# A minibinder against a YafQ family toxin

The target is a YafQ family toxin from a type II toxin-antitoxin system of Prevotellaceae. Its site combines a hydrophobic patch of helix and strand residues with nearby lysines. All structures and binding outcomes here are computed, not measured.

Target sequence: MELKVTTQFKKDLKRYKHHVNLMNSLEIVLCRLQEEGEVAPEYLPHPLRGDYKDCMECHVMDDFLLIWFDKSEPVIKLLRLGSHAELFGKGKKK

Starting binder, 79 residues: MKLYDKIKDIILDFIDSGGKSLISLIRAIIEILKVYEEAKSNGTSEEKFKDALAEAIKKYRKENNDTIFEEILEELVNQ

A model of the two together, with the target as the first chain:
């Protein structure tokens, strides 16, 4: 799989670039996503609906979510990285 | 202590691995953070670490045409 990023994902990544535990977990998650097209079960991957139709979400670590679009194989587009409240708290339900 | 050399090697490995892979960038960030924690534990000042990082980044910028990855590396310096 080829990983591509959005401008918003780059901003999200920059926001958390000093968060060592997050960066470690993110590397593990992205490595498997690139190599196998899936995330390990311990990261609780699941599909989203509504505004994120055809997107997947996983828990990179406690309180941090990764959202990606995987309908364009062999490309996976990384959309968001952030806390649940940041990504869904302000009217981003559904 | 060879602080600058450790940082330089990490940045050069990132460039040599293609310099455009997101995973290579994240690995470089992780390795730089490891070097920072080791240097901090050994009493190296934050200013000395930032100076070494900035010098290494400056060299990387001269050799890389991909401004997006260059921008991300510069953000690491300005923490």
């Amino acid at each position: 799989m080829e990983l591509k990023v959005t401008t918003q994902f780059k901003k999200d990544l920059k926001r958390y670039k000093h968060h060592v535990n997050l960066m470690n977990s993110l590397e593990i998650v992205l490595c498997r996503l690139q190599e196998e097209g899936e995330v390990a079960p311990e990261y609780l991957p699941h599909p989203l609906r509504g505004d994120y139709k055809d997107c997947m979400e996983c828990h990179v670590m406690d309180d941090f979510l990764l959202i990606w679009f995987d309908k364009s194989e062999p490309v996976i587009k990384l959309l968001r990285l952030g806390s649940h409240a940041e990504l869904f708290g302000k009217g981003k339900k559904k | 202590m060879k602080l600058y050399d450790k940082i330089k090697d990490i940045i050069l490995d990132f460039i040599d691995s293609g310099g455009k892979s997101l995973i290579s960038l994240i690995r470089a960030i992780i390795e730089i953070l490891k070097v920072y924690e080791e240097a901090k534990s050994n009493g190296t000042s934050e200013e000395k670490f930032k100076d070494a990082l900035a010098e290494a980044i400056k060299k990387y910028r001269k050799e890389n045409n991909d401004t997006i990855f260059e921008e991300i590396l510069e953000e690491l310096v300005n923490q």

The binder initially meets the site with helices 2 and 4. Each variant edits the reference, the best design so far, and is compared with it.

## Helices 2 and 4

The first variant combines I23H and E75Q. Binder Ile23 rests against target Leu3, Leu30, Cys31 and Gln34, while binder Glu75 touches target Lys14 and pairs with Lys17. The edits are predicted to be severely damaging, and no reliable pose emerges. A polar ring on a greasy patch, the lost charge, or both could be responsible.

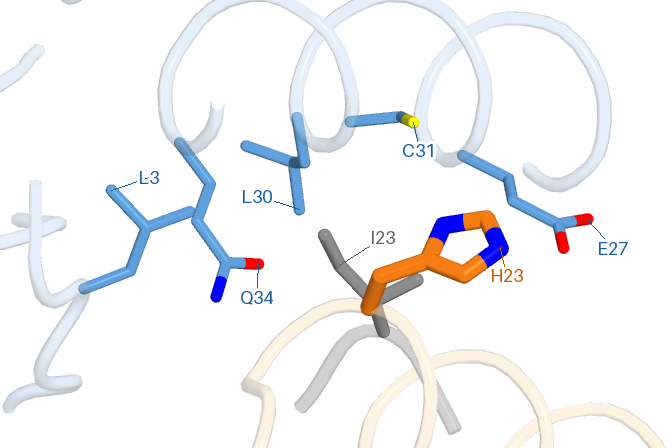
I23H near target Leu3, Leu30, Cys31 and Gln34, with the old side chain gray, the new one orange and target residues blue. Each close-up shows one of several predicted models, with close polar atoms joined by dashes; a bond that most other predictions lack is treated as absent in the text.

I30R replaces an isoleucine lying across target Met23, Asn24 and Glu27, and I72T replaces one that grazes target Lys14. This too is predicted to be very damaging, leaving the pose uncertain. Both edits make hydrophobic positions polar, which may disturb packing.

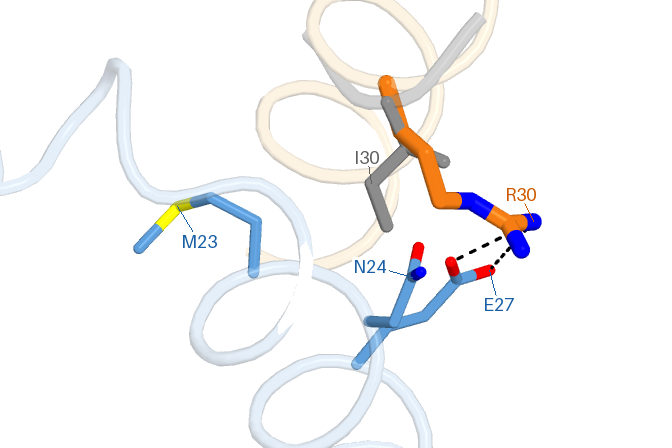
I30R beside target Met23, Asn24 and Glu27.

Next come L22A and R27E. Binder Leu22 contacts target Val5 and Leu30, and binder Arg27 forms a salt bridge with target Glu27. The prediction is heavily damaging, with no dependable placement. Alanine probably leaves a gap, while glutamate would face a like charge.

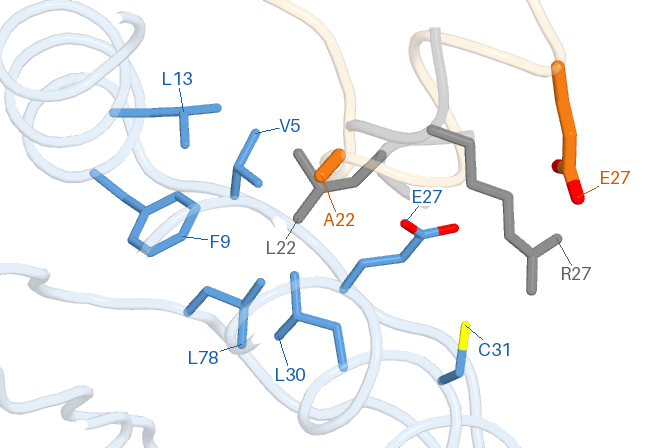
L22A and R27E with target Val5, Glu27 and Leu30.

A28L in helix 2 and A54I in helix 3 enlarge alanines that make no lasting target contact. Together they are predicted to be advantageous, and this variant becomes the reference. Neither new side chain engages the target, but the pose shifts. Helix 4 gives up contacts with target Lys10 and Lys17, and helix 1 moves in: binder Lys8 and Asp9 meet target Lys17, and binder Leu12 meets target Leu13. Altered packing within the binder may explain the move.

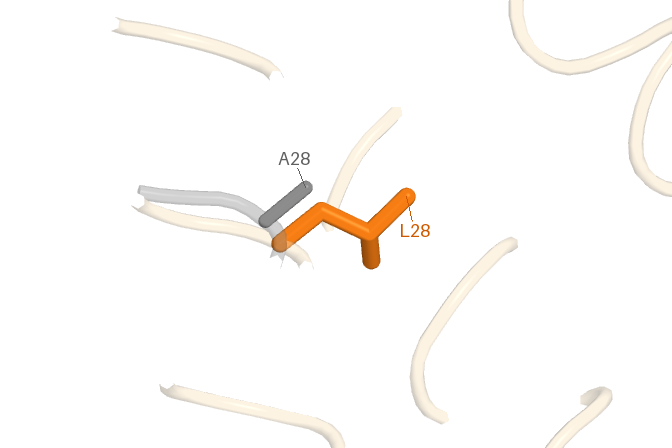
A28L, with no target residue close enough to draw.

## Helix 1, its loop and helix 2

D9P, S17N and L22K arrive together. Binder Asp9 pairs with target Lys17, Ser17 brushes target Lys4 and Val5, and Leu22 sits on target Leu3, Val5 and Leu30. The set is predicted to be severely damaging, and the binder finds no clear pose. Proline may distort helix 1, and lysine would bring charge into the hydrophobic patch.

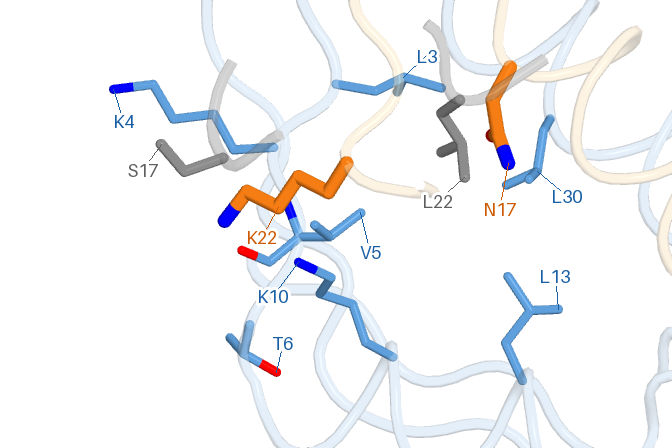
L22K and S17N, laid onto the earlier pose, near target Leu3, Lys4, Val5 and Leu30.

D5S changes an aspartate at the fringe of target Lys17, and I29V shortens a side chain touching target Met23. The pair is predicted to be damaging. Ser5 makes no regular contact and Val29 only skims target Lys17, although binder Ile15 reaches target Lys10. The lost charge or reduced packing may account for the cost.

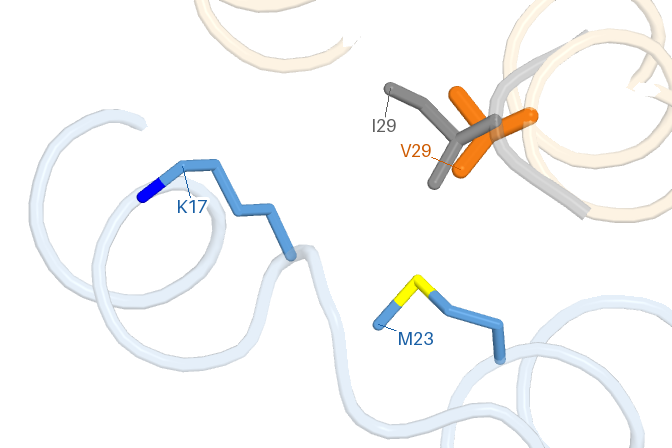
I29V near target Lys17 and Met23.

D5K reverses that same charge, alongside I26M at a residue resting on target Leu26 and Glu27. A damaging effect is predicted, and the pose becomes unreliable. Binder Lys5 might repel target Lys17, or flexible methionine might fit less snugly than isoleucine.

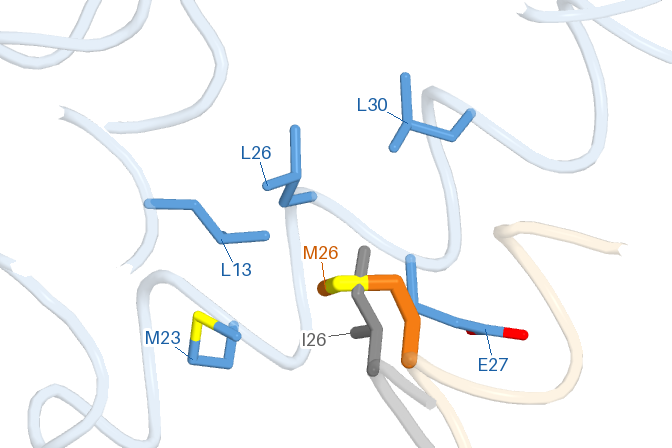
I26M among target Met23, Leu26, Glu27 and Leu30.

L22K is now paired with I30M, altering the residues over target Val5 and Leu30 and over target Met23, Asn24 and Glu27, respectively. The result is predicted to be strongly damaging, with no trustworthy pose. Burying lysine is a plausible cause, although neither variant containing it tests it alone.

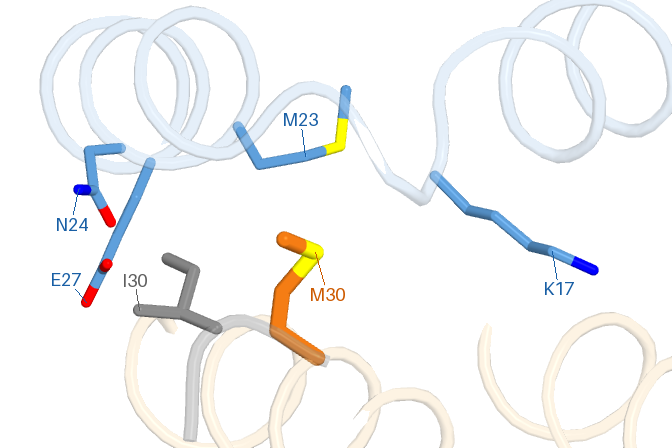
I30M beside target Met23, Asn24 and Glu27.

I23T shrinks the residue spanning target Leu3, Leu30, Cys31 and Gln34, while L33I reshapes one touching target His18 and Val20. These edits are predicted to be tolerated, with no real change, so the reference stays. Thr23 retains target Leu30 and Cys31, Ile33 keeps its partners, and binder Ile29 leaves target Met23. Threonine, branched like isoleucine, perhaps preserves enough of the fit.

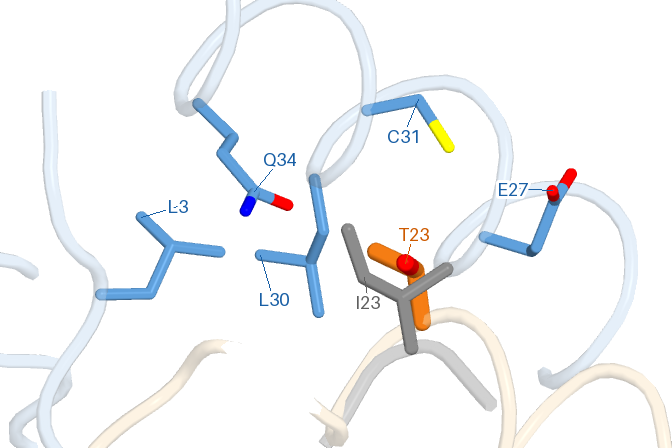
I23T near target Leu3, Leu30, Cys31 and Gln34.

## Around target Lys14, Lys17 and His18

D5W and D9E edit the aspartates near target Lys17, of which Asp9 makes the salt bridge. They are predicted to be damaging. Neither replacement holds a target contact. Binder Asp16 gains a bridge to target Lys14, but binder Leu12 leaves target Leu13, and binder Ile15 moves there from target Val5. Keeping the charge at position 9 apparently does not guarantee the geometry.

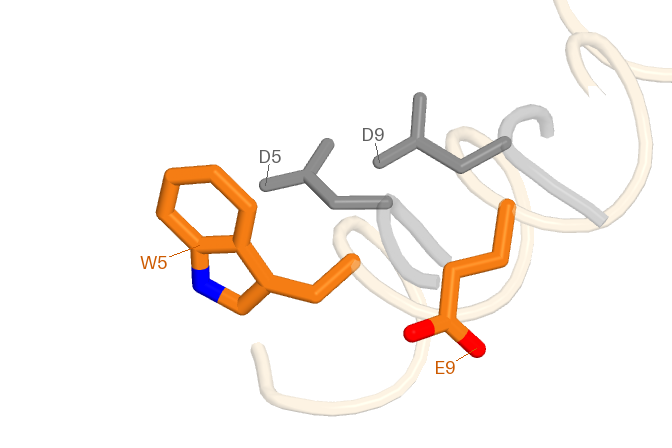
D9E and D5W, with the old binder laid onto the new pose and no target residue close enough to draw.

K8W replaces a lysine lying along target Lys17, and S17Y a serine just reaching target Lys4 and Val5. The variant is predicted to be tolerated, about level with the reference, and is not kept. Tyr17 makes no stable contact, but Trp8 spreads over target Leu13, Lys14, Lys17 and Met23, and binder Tyr4 engages target Lys17 and His18. These gains may offset losing the Leu12 contact with target Leu13 and the salt bridges of binder Asp9 and Asp13.

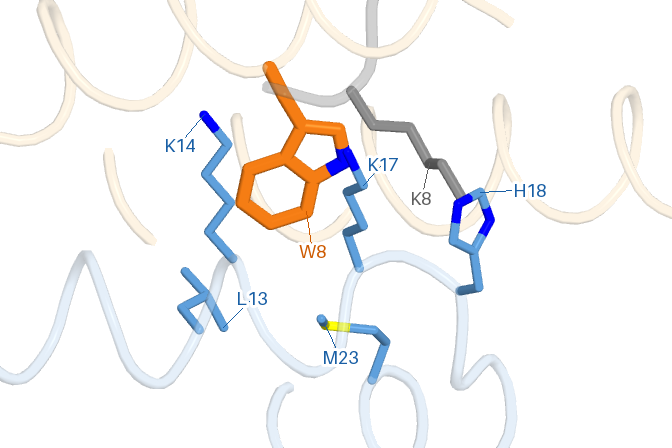
K8W among target Leu13, Lys14, Lys17, His18 and Met23.

In D13G with D16H, the first aspartate pairs with target Lys14 and the second lightly touches target Val5. The prediction is that they are damaging. Both positions disengage, and binder Ile15 trades target Val5 for Lys10. Removing acids near lysines probably costs attraction, and glycine may loosen the helix.

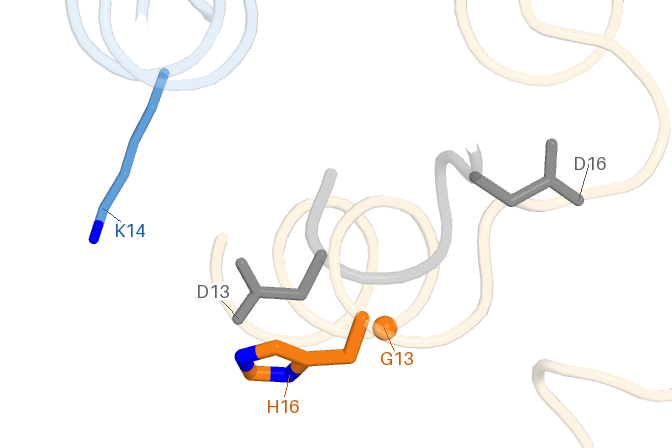
D13G and D16H with target Lys14.

L33V trims the contact with target His18 and Val20, accompanied by K48E and R61L at helix 3 positions that do not engage the target. The combination is predicted to be advantageous, and all three edits are carried forward. Val33 keeps only target Val20, binder Lys8 gains a hydrogen bond to target His18, and binder Ile29 loses target Met23. The smaller side chain may let helix 1 settle, or a less positive binder may suit this lysine-rich site.

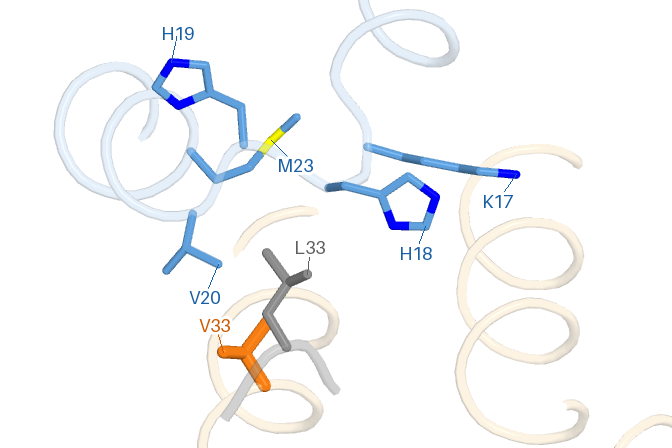
L33V near target His18 and Val20.

D9I and D13E alter the partners of target Lys17 and Lys14; Asp13 also has a backbone hydrogen bond involving target Lys10. Here the predicted effect is severely damaging. Neither new residue stays in contact, and binder Lys8, Leu12 and Ile15 lose target His18, Leu13 and Val5, respectively. Binder Ile11 and Ile15 find other contacts, suggesting that helix 1 slips without its aspartates.

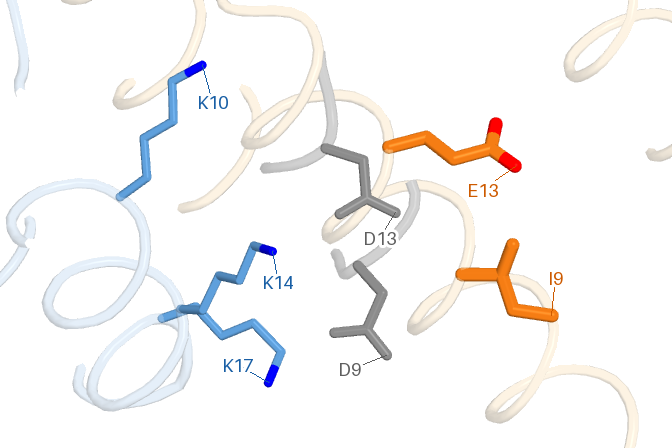
D13E and D9I near target Lys10, Lys14 and Lys17.

D5T changes a residue now grazing target His18, and V33A further shortens the one on target Val20. This pair is predicted to be advantageous and gives the new reference. Thr5 lies against target His18, Ala33 still reaches target Val20, and binder Ile26 adds target Met23. Less bulk at position 33 may allow helix 2 to sit closer.

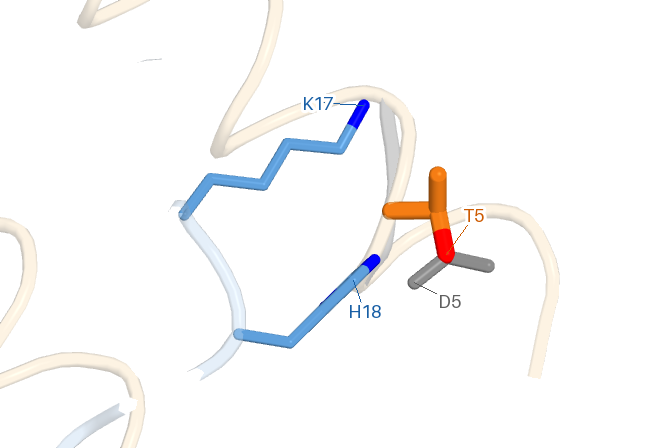
D5T beside target Lys17 and His18.

T5D restores aspartate in place of the threonine on target His18, while A56I enlarges a helix 3 residue with no persistent target contact. The edits are predicted to be advantageous, and both are kept. Asp5 only skims target Lys17, and Ile56 remains off the interface. The contacts do not explain the gain.

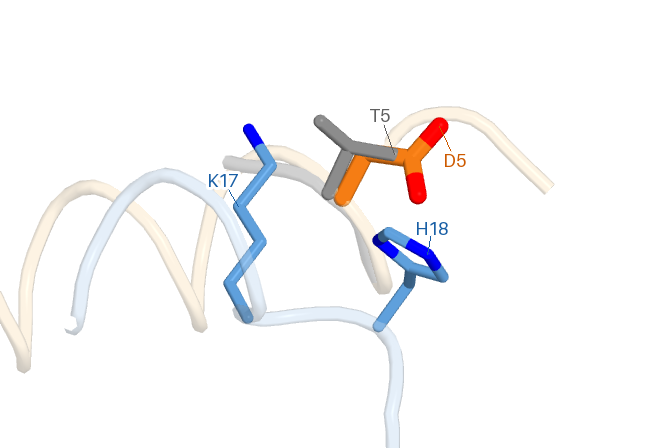
T5D near target Lys17 and His18.

D9N neutralizes the partner of target Lys17, E31D shortens a noncontacting residue, and A33V enlarges the one on target Val20. A strongly damaging outcome is predicted. Asn9 still touches target Lys17, with a hydrogen bond replacing the salt bridge, and Val33 retains target Val20. Binder Ile15 loses target Lys10, and binder Ile26 loses target Met23. Since valine served in an earlier reference, the missing charge is a likely contributor, though it is not isolated.

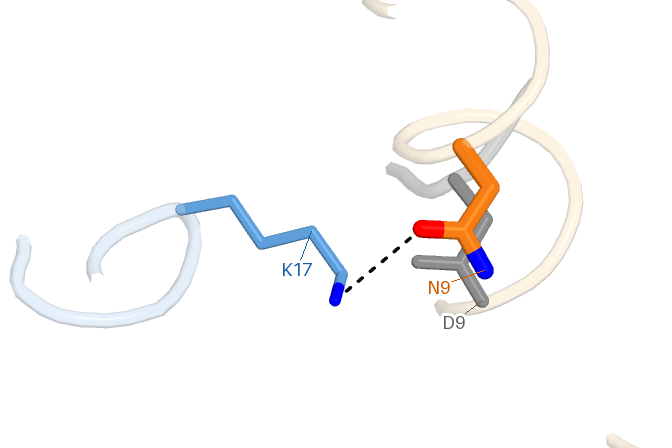
D9N beside target Lys17.

## The whole interface

The best design is the variant that introduces T5D and A56I. It is predicted to bind far better than the start, with a confidently modelled interface. Its net edits are A28L, L33A, K48E, A54I, A56I and R61L.

Final sequence: MKLYDKIKDIILDFIDSGGKSLISLIRLIIEIAKVYEEAKSNGTSEEEFKDALIEIIKKYLKENNDTIFEEILEELVNQ

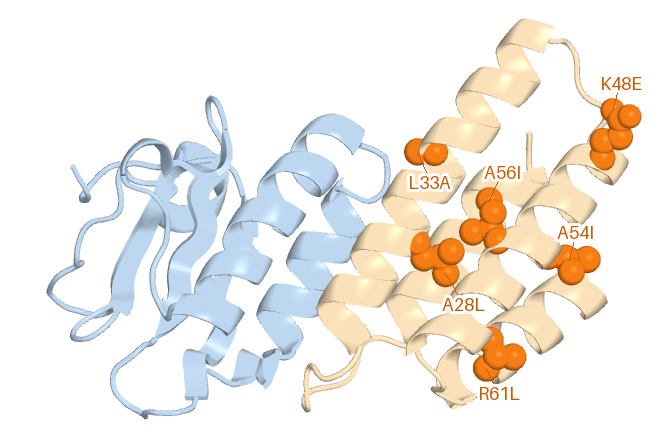
The final complex, with the target pale blue, the binder pale orange and side chains that differ from the start as orange spheres.

The predictions favor a hydrophobic helix 2 face, with binder Leu22, Ile23, Ile26 and Ile30 covering target Leu3, Val5, Met23, Leu26 and Leu30. Binder Arg27 pairs with target Glu27, and a small residue at position 33 suffices against target Val20.

Along helix 1, they favor aspartates at positions 9 and 13 facing target Lys17 and Lys14, with binder Leu12 against target Leu13. In the following loop, binder Ile15 covers target Val5 and Lys10, and the Ser17 backbone bonds to target Val5. Larger hydrophobic residues away from the interface also accompany predicted gains.

Because edits come in groups, individual effects remain inferences. The predictions disfavor charge at positions 22 and 30, histidine at 23, an acid at 27, and replacing the aspartates at 9 and 13, even with glutamate.